# Substitutions in a minibinder against ribosomal protein uL29

The target is large ribosomal subunit protein uL29 from Gluconacetobacter diazotrophicus.

Target sequence: MAKATKPADLRAKTAEELEALLIDLKREQFNLRFQRATGQNEGQARVRTVRREIARVKTIASQALKKNAVGAGAPAAKS

Starting binder: SERERKRRELEEAYREAIRLKEWFKRVKRRAEASGNPKLAKKAQELIAEAESKRDELRELLRELNS

Modelled complex:
């Protein structure tokens, strides 16, 4: 039932919120794989969407960490 | 063959269940260390779900391979 989340909405989330979302997406990805393996419905388009959403969430979380870390390496050199 | 395809799909799902369980265990440990009992409880529930499905997949693989 989860729909694709826009990148701007993901960038507004805290690290804790991004982790919670990633947990839910990874659970959904596994459930789809389990359903396929046990002879259930095949939601293959949803599989690709979930995989892409997971990658997007991971990328945004990584960018947020890099942004926070850059401040430590950039003292006020221009002053 | 269909039997080989089914075995491969079951094996992939089985390995994913193990990886997911291990990841949820790390989430639970992090949540406990940071004082987040709501997330820790959710992670524990997800660990149990992954373990149950892992066990079901293992039994299905055993049946297929026998």
């Amino acid at each position: 039932m989860a729909k694709a989340t826009k990148p701007a909405d993901l960038r507004a989330k805290t690290a804790e919120e991004l982790e919670a979302l990633l947990i839910d997406l990874k659970r959904e990805q596994f459930n789809l794989r389990f359903q396929r393996a046990t002879g259930q419905n095949e939601g293959q388009a949803r599989v690709r969407t979930v995989r892409r959403e997971i990658a997007r969430v991971k990328t945004i979380a990584s960018q947020a960490l890099k942004k926070n870390a850059v401040g430590a390496g950039a003292p006020a050199a221009k002053s | 063959s269909e039997r080989e395809r089914k075995r491969r799909e079951l094996e992939e799902a089985y390995r994913e269940a193990i990886r997911l369980k291990e990841w949820f265990k790390r989430v639970k440990r992090r949540a406990e260390a940071s004082g987040n009992p709501k997330l820790a409880k959710k992670a524990q529930e997800l660990i149990a779900e992954a373990e149950s499905k892992r066990d079901e997949l293992r039994e299905l693989l055993r049946e297929l391979n026998s």

All structures and binding effects described here are computed, not measured.

## 1. Mutant E12I+L46G+R54K

This mutant is predicted to be beneficial and becomes the current lead. On binder helix 1, I12 meets target R33, whereas E12 had no stable partner. On helix 2, G46 largely gives up the leucine's contact with target R27, and position 54 stays off the interface. Binder F24, V27 and L39 gain contacts with target R27, E19 and A20, respectively. Removing the leucine may let the helices settle differently, but no substitution is isolated.

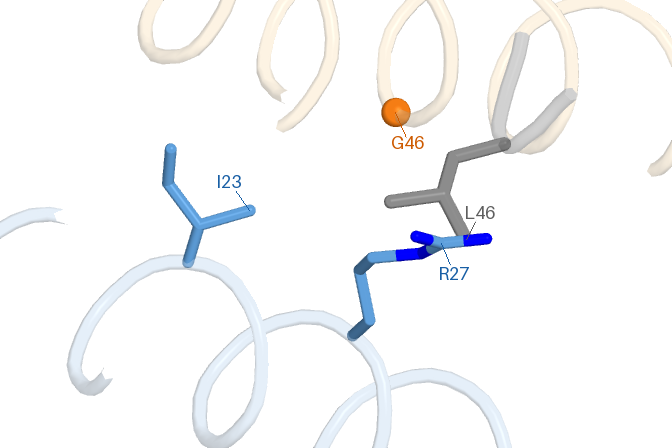
L46G beside target I23 and R27, with the old side chain gray, the new one orange and target residues blue. Here and below, any dashes link polar atoms that lie close in one sampled model; the description keeps to bonds found in a majority of the models.

## 2. Mutant R19M+K53G+L60I

The combination is predicted to be deleterious. Binder K53 lies against target F30 and F34, which glycine scarcely reaches, and binder E16 also loses F30. Positions 19 and 60 contribute little before or after. The likeliest cost is uncovering the aromatic rings, perhaps compounded by glycine's poor helix propensity.

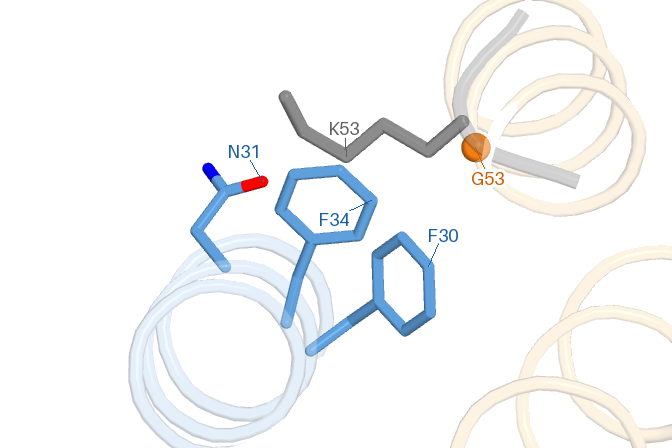
K53G with target F30, N31 and F34.

## 3. Mutant E16V+V27R+R30W

The predicted effect is neutral. Binder V16 retains target F30 and R33. Binder R27 takes over the salt bridge to target E19 from position 30, and the new arginine and tryptophan hydrogen-bond to the target's C-terminal backbone at P75 and G73. Lost contacts, from position 27 to target I23 and from binder I12 to target R33, may offset these additions.

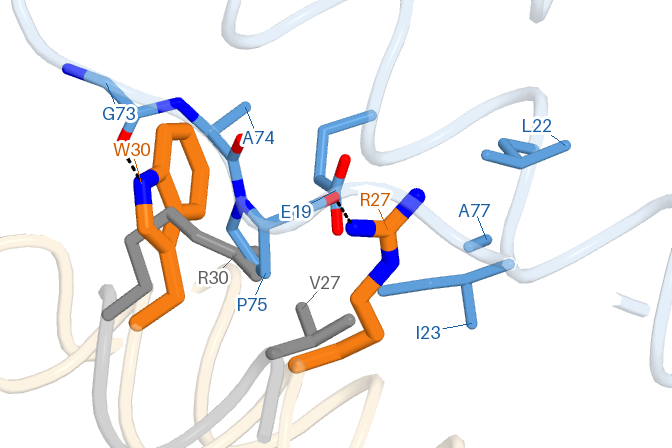
V27R and R30W with target E19, I23, G73 and P75.

## 4. Mutant E9L+L39I+L64I

These substitutions are predicted to be neutral. Binder L9 trades a salt bridge with target R36 for nonpolar contact and keeps A37. Binder I39 reaches target E16 but leaves I23, while position 64 remains unengaged. Binder I12 loses target R33, so contacts are mostly redistributed.

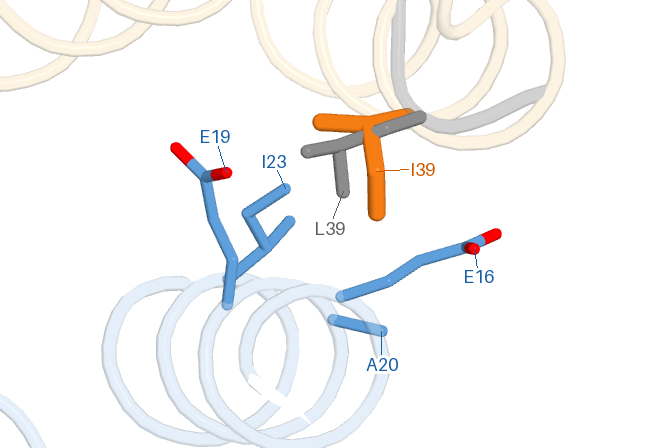
L39I with target E16, E19, A20 and I23.

## 5. Mutant L10F+E16V+L39M

Predicted binding is essentially unchanged. The larger binder F10 extends to target T38, M39 adds target E16, and V16 keeps target F30 and R33. Binder E9 and I12, however, lose target A37 and R33, possibly cancelling the extra coverage.

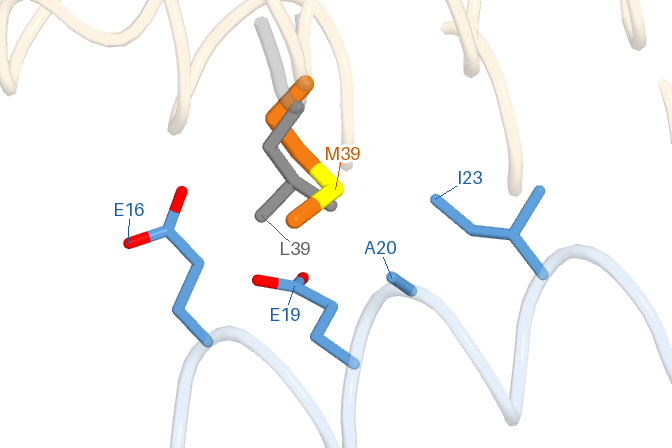
L39M with target E16, E19, A20 and I23.

## 6. Mutant W23E+L39V+K42L

This set is predicted to be neutral. Binder W23 covers target L22, I23 and K26; glutamate keeps only K26, through a salt bridge. The shorter binder V39 retains just target E19. Binder L42 preserves contact with target A20 and I23 but cannot pair with D24, suggesting that lysine's hydrocarbon stem supplies much of what this position needs.

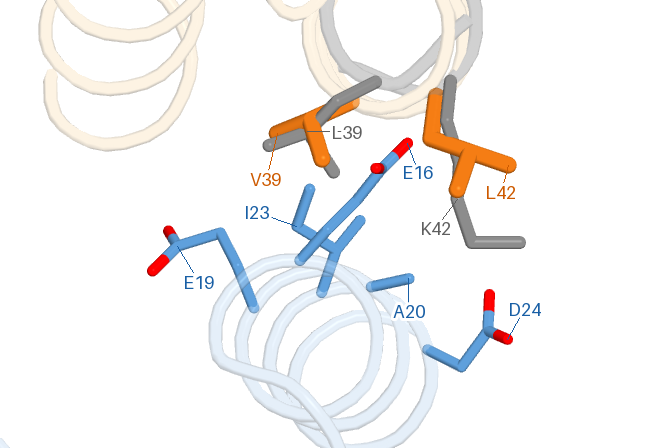
L39V and K42L with target E19, A20, I23 and D24.

## 7. Mutant K38Y+L39I+A50M

The mutant is predicted to be beneficial and replaces the current lead. Binder positions 38 and 50 previously lacked stable partners; now Y38 rests against target E16, and M50 reaches target F30, a good match for a flexible nonpolar chain. Binder I39 exchanges target I23 for E16. The loop residue N36 of the binder loses its hydrogen bond to target E16, and binder E56 slips from target F34. Because L39I was part of neutral mutant 4, Y38 and M50 are the likelier contributors.

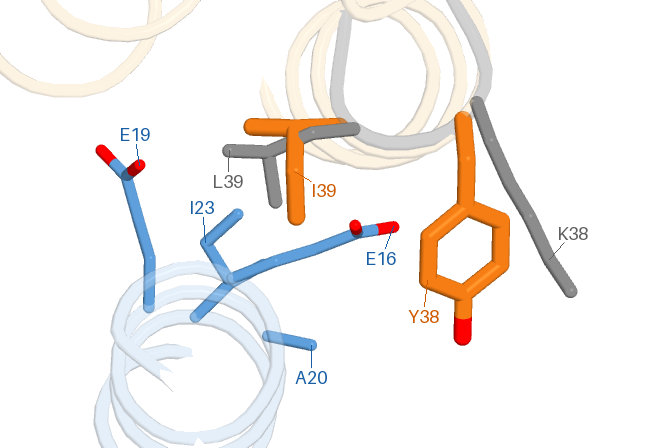
L39I and K38Y with target E16, E19, A20 and I23.

## 8. Mutant W23F+K42E+M50E

The prediction is strongly deleterious. No reliable complex emerges, so the new contacts are unknown. In the current lead, binder W23 covers target L22, I23 and K26, K42 pairs with target D24, and M50 touches target F30. Glutamate at 42 could repel D24, and at 50 it would put charge against an aromatic face. Both seem likelier causes than W23F, since mutant 6 tolerates a harsher change at 23.

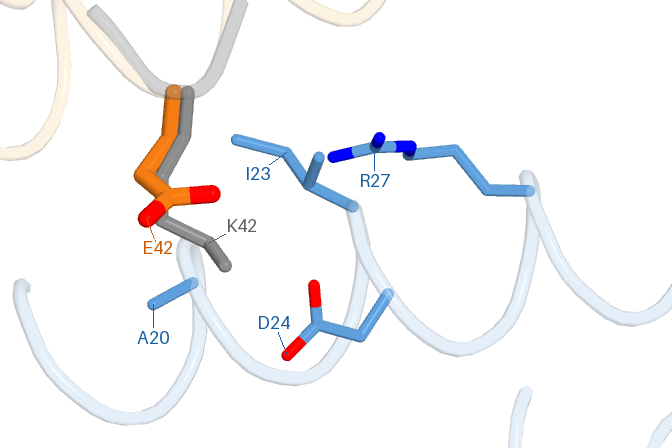
K42E with target A20, I23, D24 and R27.

## 9. Mutant E16L+F24V+E49A

Together these are predicted to be deleterious. Binder L16 still touches target F30 and R33 but forfeits the R33 salt bridge. Binder V24 falls short of target I23 and R27, and A49 loses both the salt bridge to target R27 and the hydrogen bond to N31. Target F30 loses binder L20 and gains L57. Accumulated losses, especially around R27, may be responsible.

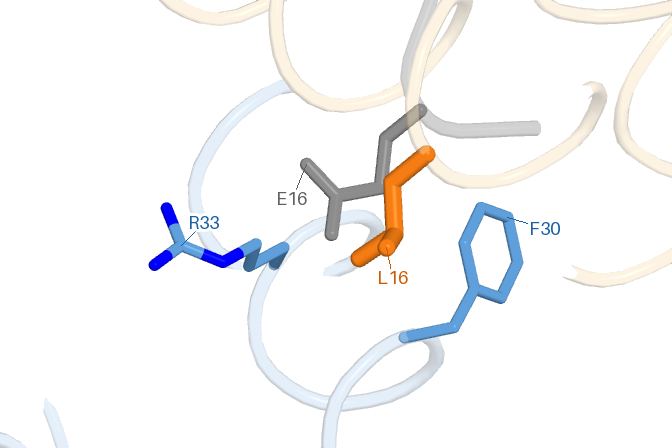
E16L with target F30 and R33.

## 10. Mutant W23Q+N36K+I39L

No appreciable change in binding is predicted. Binder Q23 replaces the tryptophan's broad contact with a hydrogen bond to target K26. Binder K36 reaches target E16 from the loop, and L39 keeps its neighbors while adding a backbone hydrogen bond to that glutamate. Binder R30 loses its salt bridge to target E19. Tryptophan at 23 again appears replaceable.

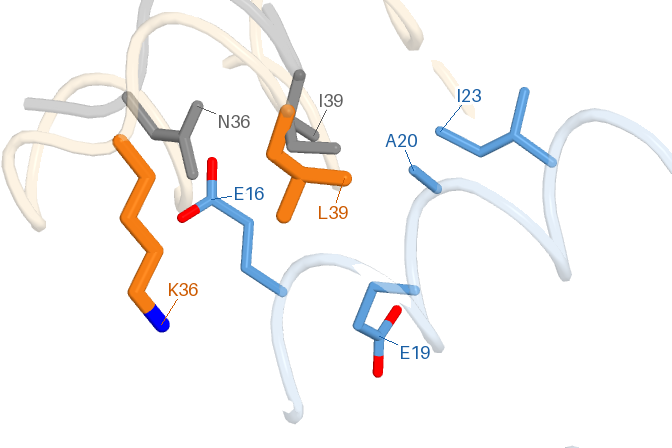
I39L and N36K with target E16, E19, A20 and I23.

## 11. Mutant E16R+F24A+R30H

This mutant is predicted to be neutral. Binder R16 keeps target F30 and R33, although it sets like charges close together. Binder A24 loses target I23 and R27, and H30 loses the salt bridge to target E19. The contacts do not explain this tolerance, which argues against blaming mutant 9 on the loss of F24 alone.

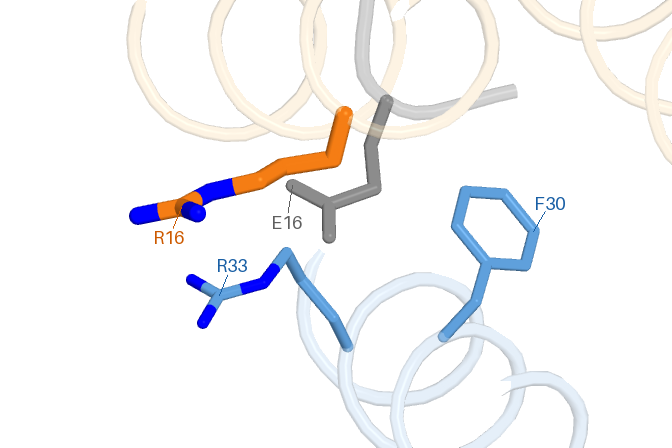
E16R with target F30 and R33.

## 12. Mutant I12L+E45A+E56Q

A neutral effect is predicted. Binder L12 only grazes target R33, A45 gives up a salt bridge to target R27, and position 56 remains marginal at target F34. Binder E49 still pairs with R27, which may make E45 dispensable.

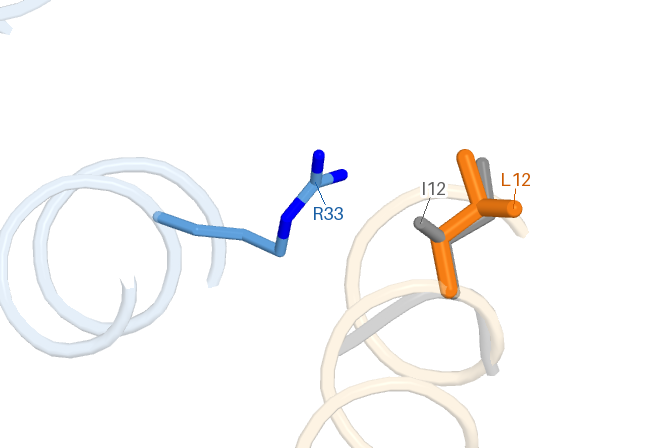
I12L with target R33.

## 13. Mutant E16R+E49V+E56M

The substitutions are predicted to leave binding about the same. Binder R16 again turns a salt bridge with target R33 into a like-charge encounter, and V49 loses the polar links to target R27 and N31. Binder M56 gains contact with target F34, which may compensate, while E45 remains available to R27.

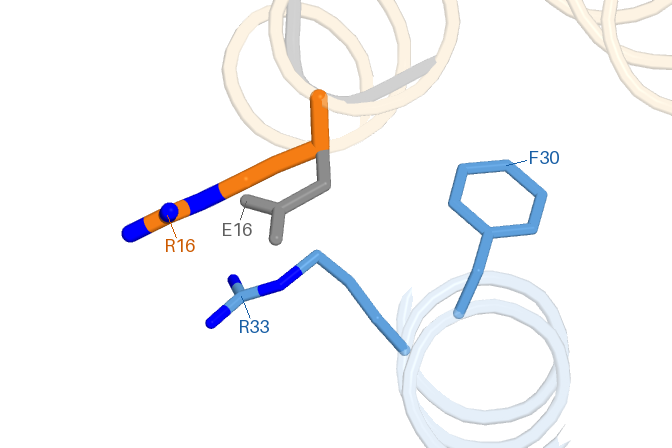
E16R beside target F30 and R33.

## 14. Mutant E16W+I39N+L57Y

This combination is predicted to be deleterious. Binder W16 shifts toward target Q29, keeping F30 but leaving R33, which binder I12 also loses. Binder N39 hydrogen-bonds to the backbone of target E16 and keeps A20 but loses E19. Binder Y57 adds target F30 to its F34 contact. Uncovering R33 and placing a polar group at 39, where several nonpolar residues are tolerated, are plausible costs; crowding by the new rings is another.

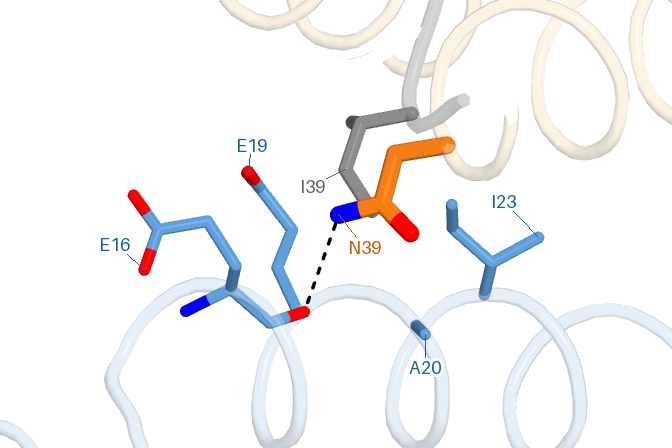
I39N with target E16, E19, A20 and I23.

## 15. Mutant F24L+E49R+K53M

The outcome is predicted to be neutral. Binder L24 keeps target I23 but not R27, and R49 loses the glutamate's bonds to target R27 and N31. Binder M53 covers target F30 and F34 as lysine does. Set against the glycine of mutant 2, this suggests that reach matters more than charge at 53.

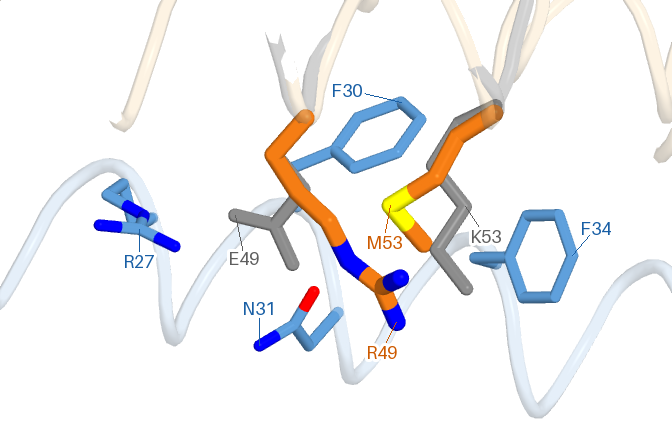
K53M and E49R with target R27, F30, N31 and F34.

## 16. Mutant E9L+E45D+E59A

These changes are predicted to be neutral. Binder L9 contacts target R36 and A37 without the former salt bridge, and the shorter D45 hardly reaches target R27. Position 59 stays off the interface, while binder E56 regains target F34. Neither lost ion pair appears essential.

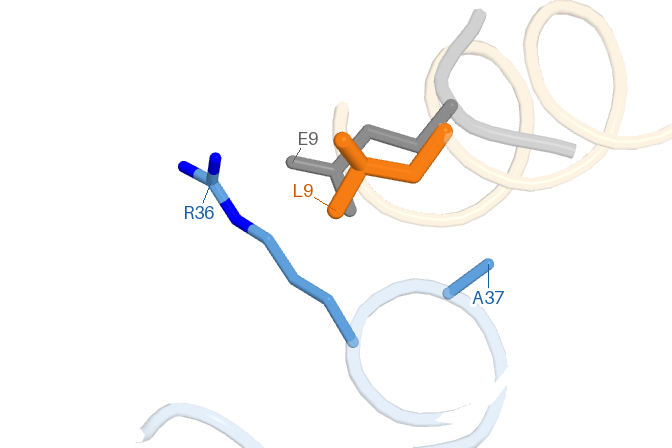
E9L with target R36 and A37.

## 17. Mutant F24Y+Y38R+K42M

The predicted effect on binding is negligible. Binder Y24 keeps target I23 but loses R27, and R38 makes little contact with target E16 despite their opposite charges. Binder M42 retains target A20 and I23 without the D24 salt bridge. Tolerance of Y38R hints that M50 matters more in mutant 7, although it is never tested alone.

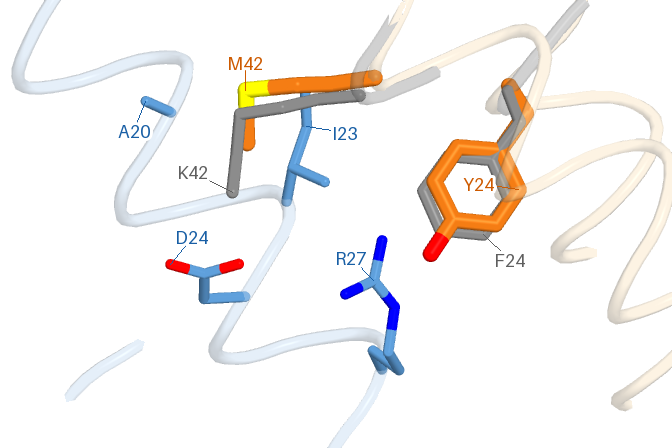
K42M and F24Y with target A20, I23, D24 and R27.

## Final design and target preferences

The best design is mutant 7, carrying E12I+K38Y+L39I+L46G+A50M+R54K. It is predicted to bind far better than the starting design, with a confidently modelled interface.

Final binder: SERERKRRELEIAYREAIRLKEWFKRVKRRAEASGNPYIAKKAQEGIAEMESKKDELRELLRELNS

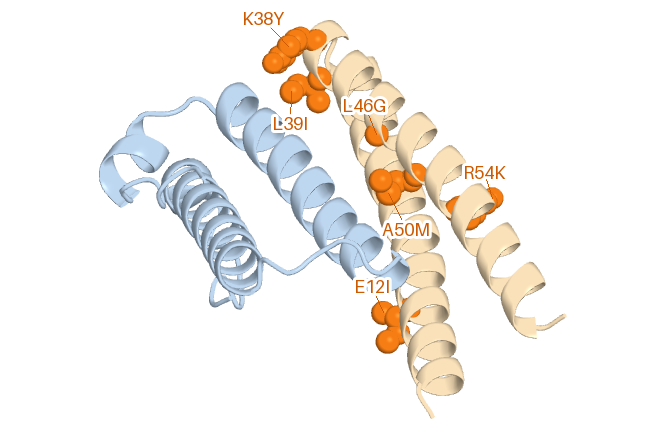
The final complex, with the target pale blue, the binder pale orange and side chains that differ from the start as orange spheres.

The predictions favor covering target F30 and F34 with hydrocarbon: methionine at binder position 50 and a long side chain, lysine or methionine, at 53. Binder A17, L20 and L57 complete this patch, although their individual importance is untested. Beside it, valine, glutamate and arginine at binder 16 all keep contact with target F30 and R33.

Around target E16, E19, A20 and I23, the models favor an aliphatic residue at binder 39 and lysine, leucine or methionine at 42. The small residue at 46 belongs to a beneficial set, while 23 and 24 accept varied side chains. Individual salt bridges appear expendable, though keeping an acidic partner for target R27 at 45 or 49 seems prudent.

The predictions disfavor glutamates at 42 and 50, glycine at 53, asparagine at 39 combined with large rings at 16 and 57, and simultaneous loss of the native side chains at 16, 24 and 49. Each caution comes from a combined mutant, so the individual causes remain inferences.